Interviewer: The target is a dual specificity protein phosphatase family protein from Paenibacillus: MPKVKTAWNSCKQLVEGKVWIGGLGDMTSLIEKEHCQVIVDLRAEKVLTGKEHPLHYVQIPIAADTENQQQRIRQAVDWIGEMAETGYRLGLHCSEDRSRTACVATGVLIRLGCAATIHEAQKKLHNLWPDCGTDVKLLASLHDLYP

The starting nanobody, numbered sequentially: DVQLVESGGGLVQAGGSLRVSCAASGRPLLPLNTGWFRQAPGKEREFVAAINQVLDTTYYADSVKGRFTISRDSAKNTVYLQMNSLKPEDTAVYYCAAARSSYNPDRLYPEDVDYWGQGTQVTVSS

Backbone model:
Amino acid sequence: MPKVKTAWNSCKQLVEGKVWIGGLGDMTSLIEKEHCQVIVDLRAEKVLTGKEHPLHYVQIPIAADTENQQQRIRQAVDWIGEMAETGYRLGLHCSEDRSRTACVATGVLIRLGCAATIHEAQKKLHNLWPDCGTDVKLLASLHDLYP
Amino acid sequence: DVQLVESGGGLVQAGGSLRVSCAASGRPLLPLNTGWFRQAPGKEREFVAAINQVLDTTYYADSVKGRFTISRDSAKNTVYLQMNSLKPEDTAVYYCAAARSSYNPDRLYPEDVDYWGQGTQVTVSS
Repeated sequence: MPKVKTAWNSCKQLVEGKVWIGGLGDMTSLIEKEHCQVIVDLRAEKVLTGKEHPLHYVQIPIAADTENQQQRIRQAVDWIGEMAETGYRLGLHCSEDRSRTACVATGVLIRLGCAATIHEAQKKLHNLWPDCGTDVKLLASLHDLYP
Repeated sequence: DVQLVESGGGLVQAGGSLRVSCAASGRPLLPLNTGWFRQAPGKEREFVAAINQVLDTTYYADSVKGRFTISRDSAKNTVYLQMNSLKPEDTAVYYCAAARSSYNPDRLYPEDVDYWGQGTQVTVSS
């Protein structure tokens, strides 16, 4: 059988009733199946514009090894957490660079009380998403935000 | 859906100040990128200022930088435009604009606007 890099074929529920993760091919599932009201995209390098995305599309750009890296991770985690606590259903749209999504997902698990430490959050995320990993520089930012 | 209601327009002498407000109502999920456009008689509608409510960042047209300040009050679902050092060329109808999507933190294009207000007249006399 040909060896294929693991693709997102279905949405993963990160936080019950509140936050899902899906790949680029999961947009319909996030919106129509999981009823996500907001789609969050962490890409800094490219964002599809205008009518090509669902009406509730939010870009929070994160790029590793940049001056605003830690600030943007905090902004994403805090905003997602606040919206989830308000009662919105959010879909975190994973790009091919999974590191940013894994980083933010780790923070969200801590922010919403689903994990007490980065280590615990990463274990939970790994069980949900076995091929995920976080860039060393993004991980350093997480340790600064959640000591 | 979302309704945008502008207020605060009026007549002011050159060098004066005026604050216009844009209150959003309707759905619980507020617009994520809110701003102001203006249209003077015989001219095309032009961008003035916007705020990305997710990142809390602001951006301005070159013609108003240093004179205008956009801000928000999330408790009142209201965005403000403080206009200082007003000039006759600032005379226009000012339209509140909101997009339900937040594309790029530094831009609000007219084609991405989902909701427009009815406009408020600002007149700067010489």

All structures and binding effects here come from computation, not measurement.

In CDR3, the binder's Ser101 hydrogen-bonds to the backbone of target Leu55 and Tyr57, while Ser102 pairs backbone to backbone with Tyr57 and Gln59. How would Ser101Asn with Ser102Ala change the interaction?

Designer: It is predicted to strengthen it greatly, so this becomes the template. Asn101 keeps the Tyr57 bond, Ala102 keeps the pairing, and Asn104 replaces Pro105 against target Pro61. The loop may sit better along the target's strand, but neither mutation can be credited alone.

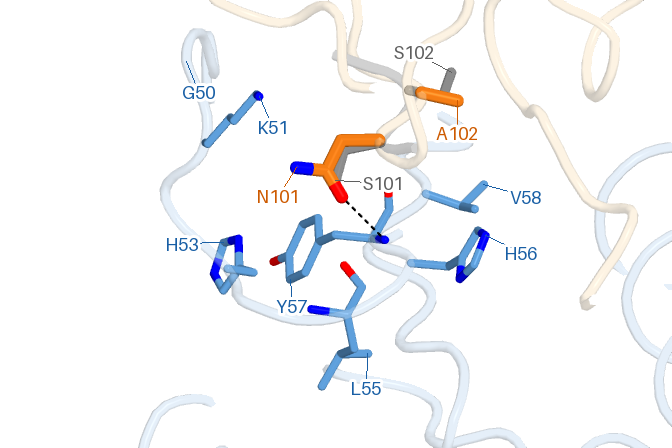
Ser101Asn and Ser102Ala near target Leu55, His56 and Tyr57, with old side chains gray, new ones orange and target residues blue. Each close-up shows one of several predicted models, with close polar atoms joined by dashes; the description keeps to bonds found in a majority of the models.

Interviewer: Ala102 holds that pairing, and Pro105 now has no steady contact. Can I order Ala102Ser with Pro105Glu without losing binding?

Designer: No, binding likely drops. Glu105 forms a salt bridge with target Arg72, but the pose changes and Ser102 loses the Tyr57 pairing, which may matter more.

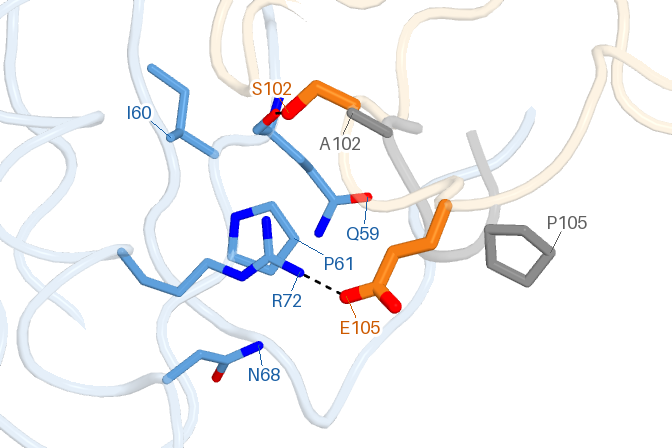
Ala102Ser and Pro105Glu near target Gln59, Pro61 and Arg72.

Interviewer: Beside Ala102, Asn104 bonds through backbone to target Gln59 and rests against Pro61. Should Ala102Trp with Asn104Val go into affinity maturation?

Designer: No; they seem to undermine predicted binding severely. No reliable pose emerges. Tryptophan may be too bulky where the backbones meet, though valine could also contribute.

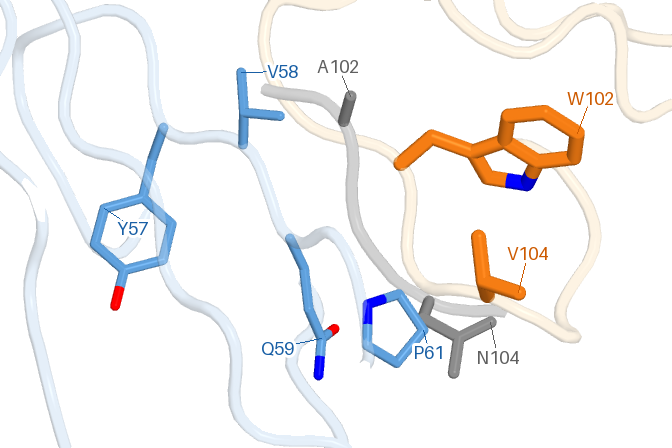
Ala102Trp and Asn104Val near target Tyr57, Val58 and Gln59.

Interviewer: Leu30 in CDR1 touches target His56, Met83 and Tyr88. Tyr103 lies against Leu48, Thr49 and Tyr57 and bonds to Gly50's backbone. Is binding gained or reduced with Leu30Glu and Tyr103Arg?

Designer: Sharply reduced in the prediction, with no dependable pose. Both put charge where uncharged side chains nestle against the target, which is probably costly.

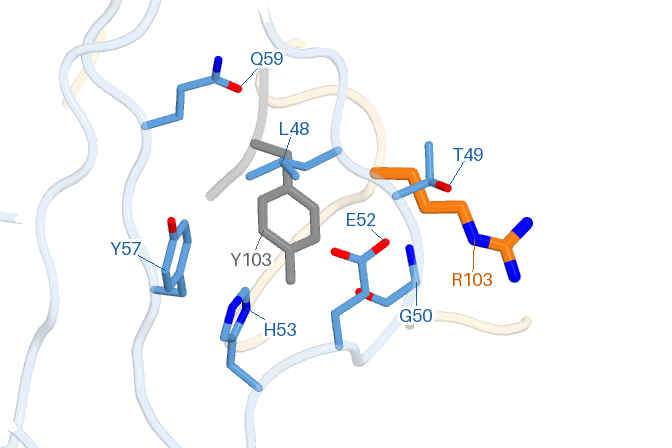
Tyr103Arg near target Leu48, Thr49, Gly50 and Tyr57.

Interviewer: The binder's Leu55, in CDR2, touches target Ile60, and Asn101 bonds to Tyr57. Should I expect Leu55Ile with Asn101Gln to leave binding intact, or change it?

Designer: Expect a large change for the worse. The model cannot place the binder confidently. Both mutations are conservative, so exact shape or reach may matter at one or both sites.

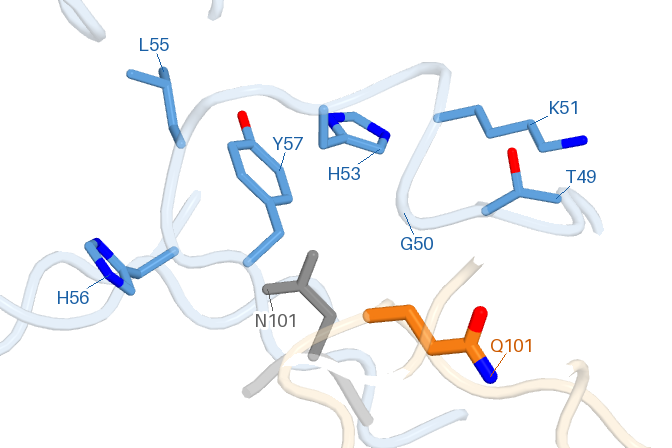
Asn101Gln near target Leu55, His56 and Tyr57.

Interviewer: Along with Leu55's Ile60 contact, the binder has a salt bridge from Asp114 to target Lys51. What would Leu55Ser with Asp114Glu do?

Designer: They would weaken predicted binding greatly, leaving the pose uncertain. Serine offers little hydrophobic surface, and glutamate keeps the charge but lengthens its reach. Either could be responsible.

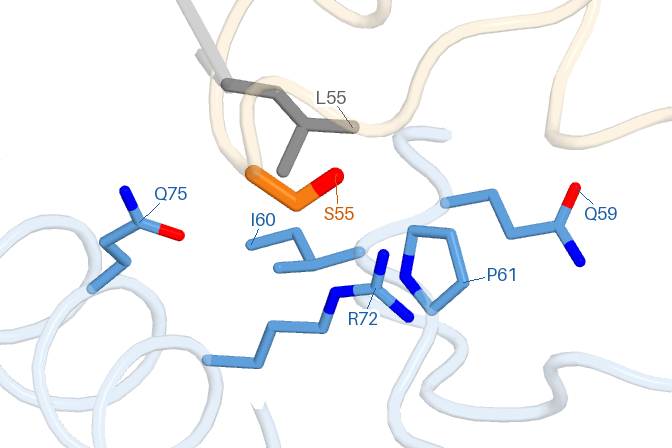
Leu55Ser near target Ile60, Arg72 and Gln75.

Interviewer: Binder Leu32 rests on target Trp79, and Leu55 on Ile60. Can I safely order Leu32Gly with Leu55Pro?

Designer: No, binding likely drops steeply. Gly32 makes no steady contact, Pro55 moves to target Pro61 and Arg72, and binder Val54 leaves Val58. Pro31 reaches Trp79, but apparently cannot replace the lost hydrophobic packing.

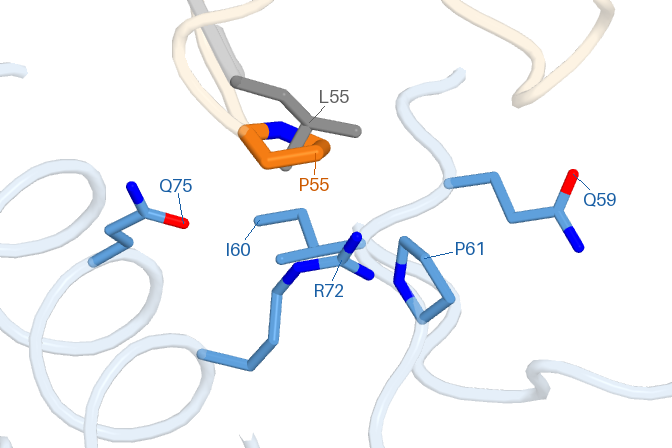
Leu55Pro near target Ile60, Pro61 and Arg72.

Interviewer: Pro28 touches target Tyr88, while Arg100 lies against His56 and bonds to Pro54's backbone. Do Pro28Asp and Arg100Trp belong in affinity maturation?

Designer: No; modelled binding suffers badly, and no trustworthy pose results. Tryptophan may not reproduce arginine's flexible reach to that backbone, and aspartate may suit the aromatic Tyr88 poorly.

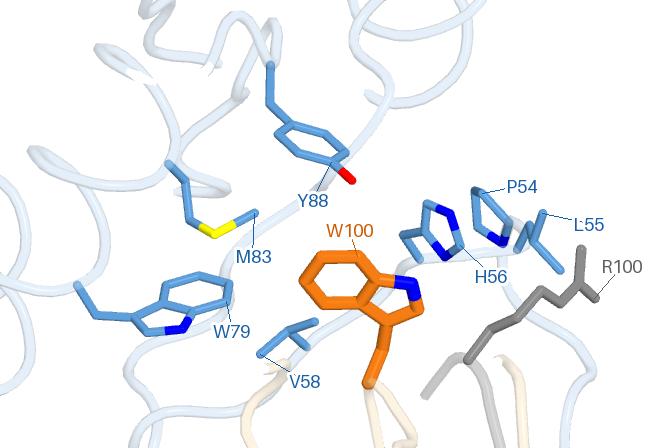
Arg100Trp near target Pro54, Leu55 and His56.

Interviewer: Back to Leu30, against target His56, Met83 and Tyr88, and Tyr103, against Leu48, Thr49 and Tyr57. Is binding gained or reduced with Leu30Pro and Tyr103His?

Designer: Reduced, by prediction. Pro30 only grazes Tyr88. His103 keeps Leu48, Thr49 and the Gly50 bond but loses Tyr57, and Asn104 lets go of Gln59 and Pro61. The smaller ring may brace CDR3 less well.

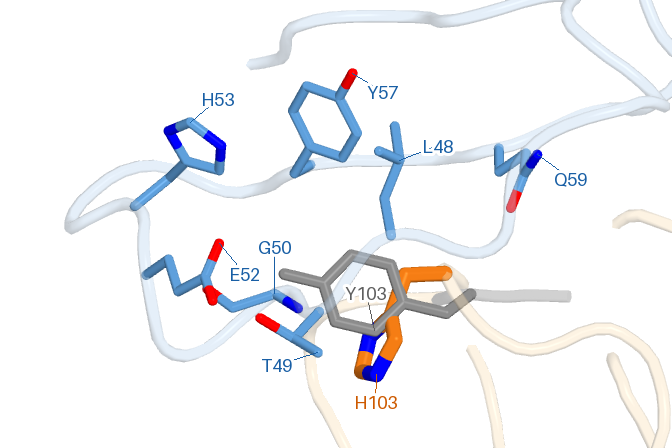
Tyr103His near target Leu48, Thr49, Gly50 and Tyr57.

Interviewer: With Pro28 on target Tyr88 and Tyr103 in that same niche, would Pro28Leu and Tyr103Ser leave binding intact?

Designer: They are expected to change it for the worse. Leu28 has no steady partner, Ser103 merely brushes the target, and Asn101 and Asn104 lose their hydrogen bonds. Again, the tyrosine seems to support its neighbours.

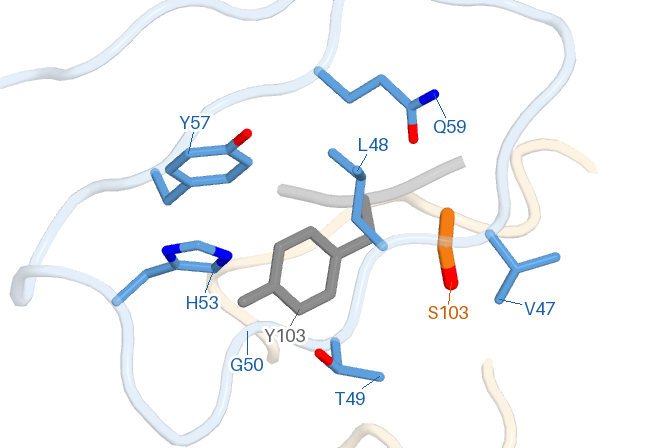
Tyr103Ser near target Val47, Leu48 and Gln59.

Interviewer: Asn101 bonds to target Tyr57, and Asn104 to Gln59. How would Asn101Phe with Asn104Thr affect the interaction?

Designer: They would weaken it considerably in the model, which finds no convincing pose. Phenylalanine's side chain cannot make the hydrogen bond and may crowd the strand; threonine's share is unclear.

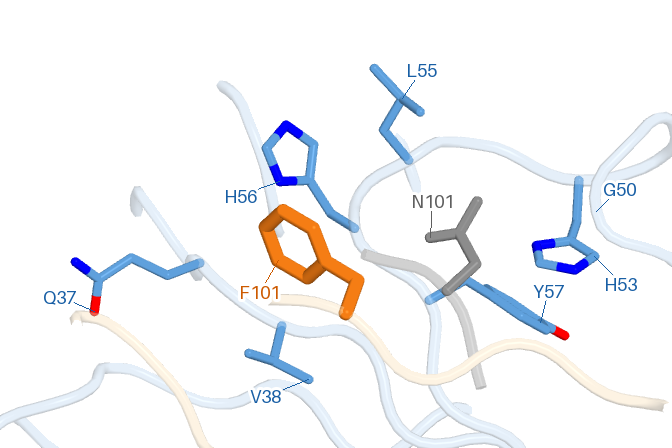
Asn101Phe near target Leu55, His56 and Tyr57.

Interviewer: Neither Pro31 nor Asn52 of the binder has a steady contact. Can I order Pro31Leu with Asn52Asp without worry?

Designer: No, binding likely falls. Asp52 stays unengaged, while Leu31 reaches target Val38, His56, Trp79, Met83 and Tyr88. But the pose shifts, costing CDR2 its Val58 and Ile60 contacts and Ala102 its Gln59 pairing. Filling one patch seems to unseat the others.

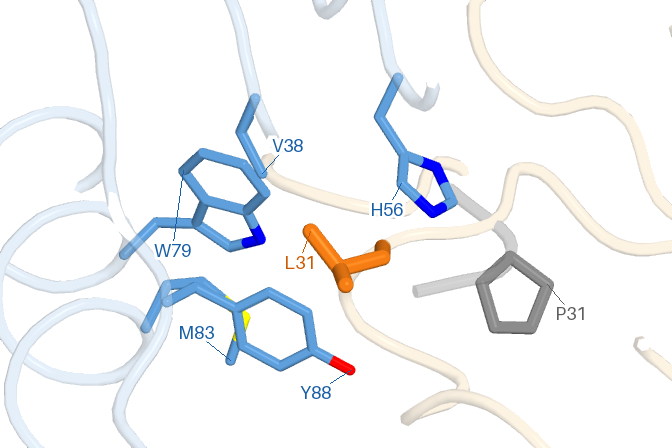
Pro31Leu near target Val38, His56, Trp79, Met83 and Tyr88.

Interviewer: Asn101 holds target Tyr57, and Asp114 pairs with Lys51. Should Asn101Tyr with Asp114Asn go into maturation?

Designer: No; predicted binding deteriorates greatly, without a credible pose. Asn114 lacks the charge for a salt bridge, and tyrosine may be too large at 101.

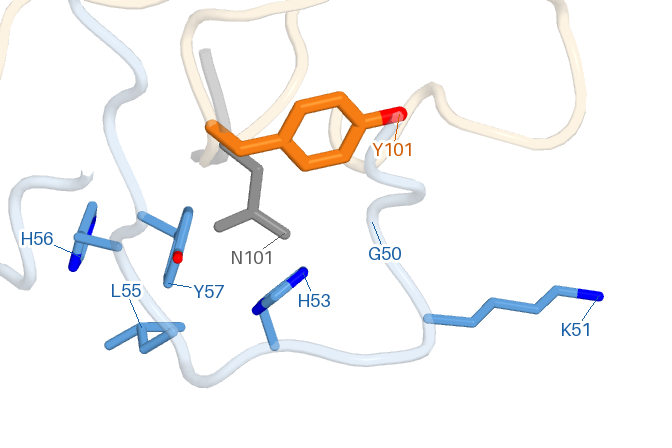
Asn101Tyr near target Lys51, His56 and Tyr57.

Interviewer: Suppose Asn101Tyr, at that Tyr57 contact, comes instead with Glu111Trp, where the glutamate only skims target Lys51. Is binding gained or reduced?

Designer: Heavily reduced in the prediction, with the pose again unresolved. Asp114 is retained this time, so suspicion falls on Tyr101, although Trp111 is not cleared.

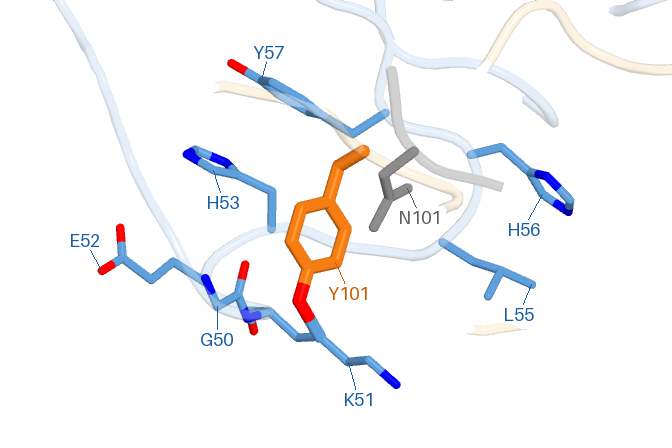
Asn101Tyr near target Gly50, Lys51, Glu52 and Tyr57.

Interviewer: Leu30 meets target His56, Met83 and Tyr88, and Asn101 bonds to Tyr57. Should I expect Leu30Ile with Asn101Ser to change binding?

Designer: Yes, for the worse, as modelled. Ile30 loses steady contact, and Ser101 touches Tyr57 without the hydrogen bond. Serine does at least allow a pose, suggesting that this site tolerates small residues better than large ones.

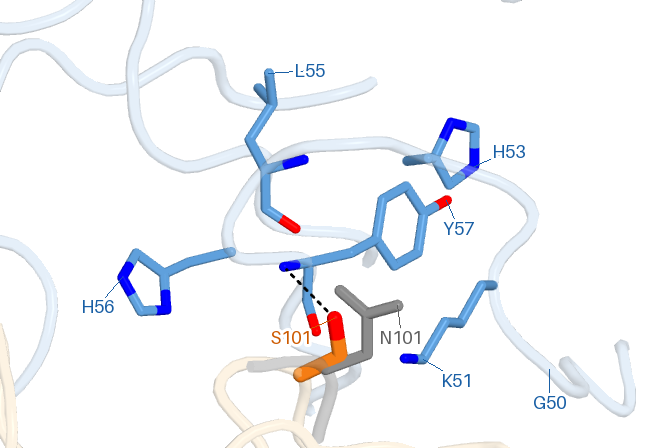
Asn101Ser near target Leu55, His56 and Tyr57.

Interviewer: Binder Leu55 touches target Ile60, and Tyr103 spans Leu48 to Gly50 and Tyr57. What would Leu55Val with Tyr103Arg do?

Designer: They would weaken computed binding greatly. Val55 touches Ile60, Pro61, Arg72 and Gln75, but Arg103 keeps only Thr49, and the backbone bonds of Ala102 and Asn104 disappear. Extra CDR2 contacts apparently cannot offset a loosened CDR3.

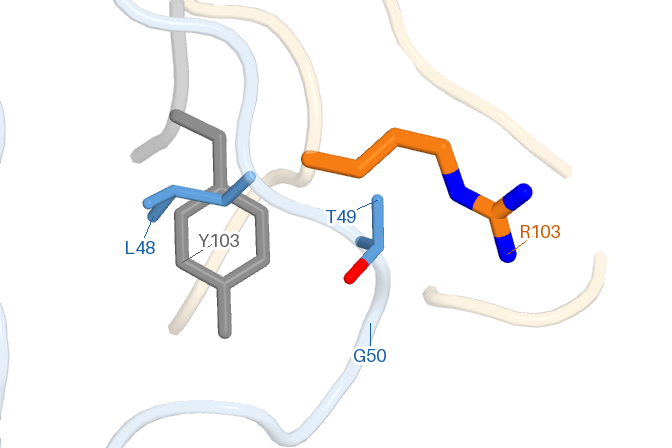
Tyr103Arg near target Leu48, Thr49 and Gly50.

Interviewer: Pro28 rests on target Tyr88, which Leu29 barely reaches. Can I order Pro28Thr with Leu29Pro without losing binding?

Designer: Yes, predicted binding improves, and this becomes the template. Thr28 keeps Tyr88, while Pro29 settles against Gln37, His56 and Tyr88 and forms a backbone bond to His56. Moving the proline may shape CDR1 to fit, though the two effects cannot be separated.

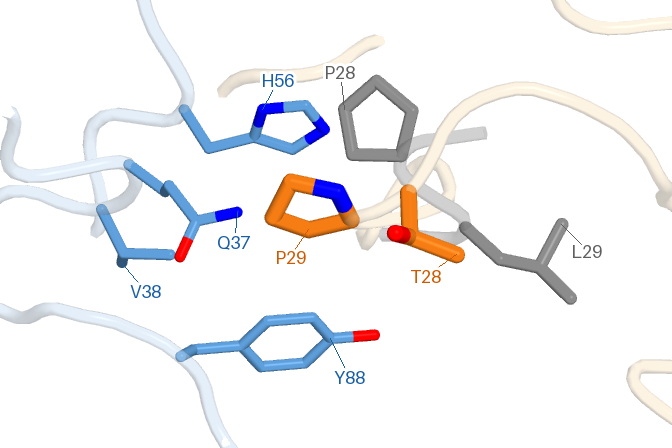
Pro28Thr and Leu29Pro near target Gln37, Val38, His56 and Tyr88.

Interviewer: Which design comes out best overall?

Designer: The one carrying Pro28Thr, Leu29Pro, Ser101Asn and Ser102Ala. It is predicted to bind far better than the start, with moderate confidence in its interface.

Its sequence is: DVQLVESGGGLVQAGGSLRVSCAASGRTPLPLNTGWFRQAPGKEREFVAAINQVLDTTYYADSVKGRFTISRDSAKNTVYLQMNSLKPEDTAVYYCAAARNAYNPDRLYPEDVDYWGQGTQVTVSS

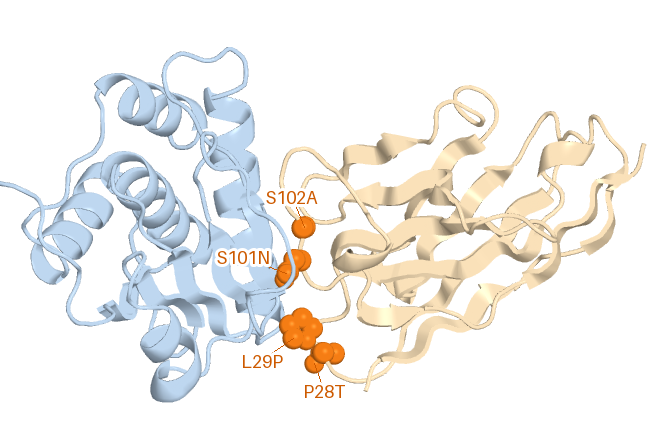
The whole final complex, with the target pale blue, the binder pale orange and the mutated side chains as orange spheres.

Interviewer: What does this target want from a binder?

Designer: The predictions favor a CDR3 that pairs with the target strand from Tyr57 to Gln59. That means a compact hydrogen-bonding Asn101, a small Ala102, and Asn104 against Gln59 and Pro61. Tyr103 supplies a ring against Leu48, Thr49 and Tyr57, Arg100 reaches Pro54's backbone, and Asp114 offers a negative charge to Lys51.

Around that core, they favor Thr28 and Pro29 by target Tyr88, Leu30 by His56, and hydrophobic side chains at binder positions 32, 54 and 55 covering target Trp79, Val58 and Ile60.

Since every mutation comes paired, individual preferences remain inferences. The predictions argue against bulk at 101 or 102, replacing Tyr103, shrinking the leucines at 32 and 55, and adding contacts at the expense of the backbone pairing.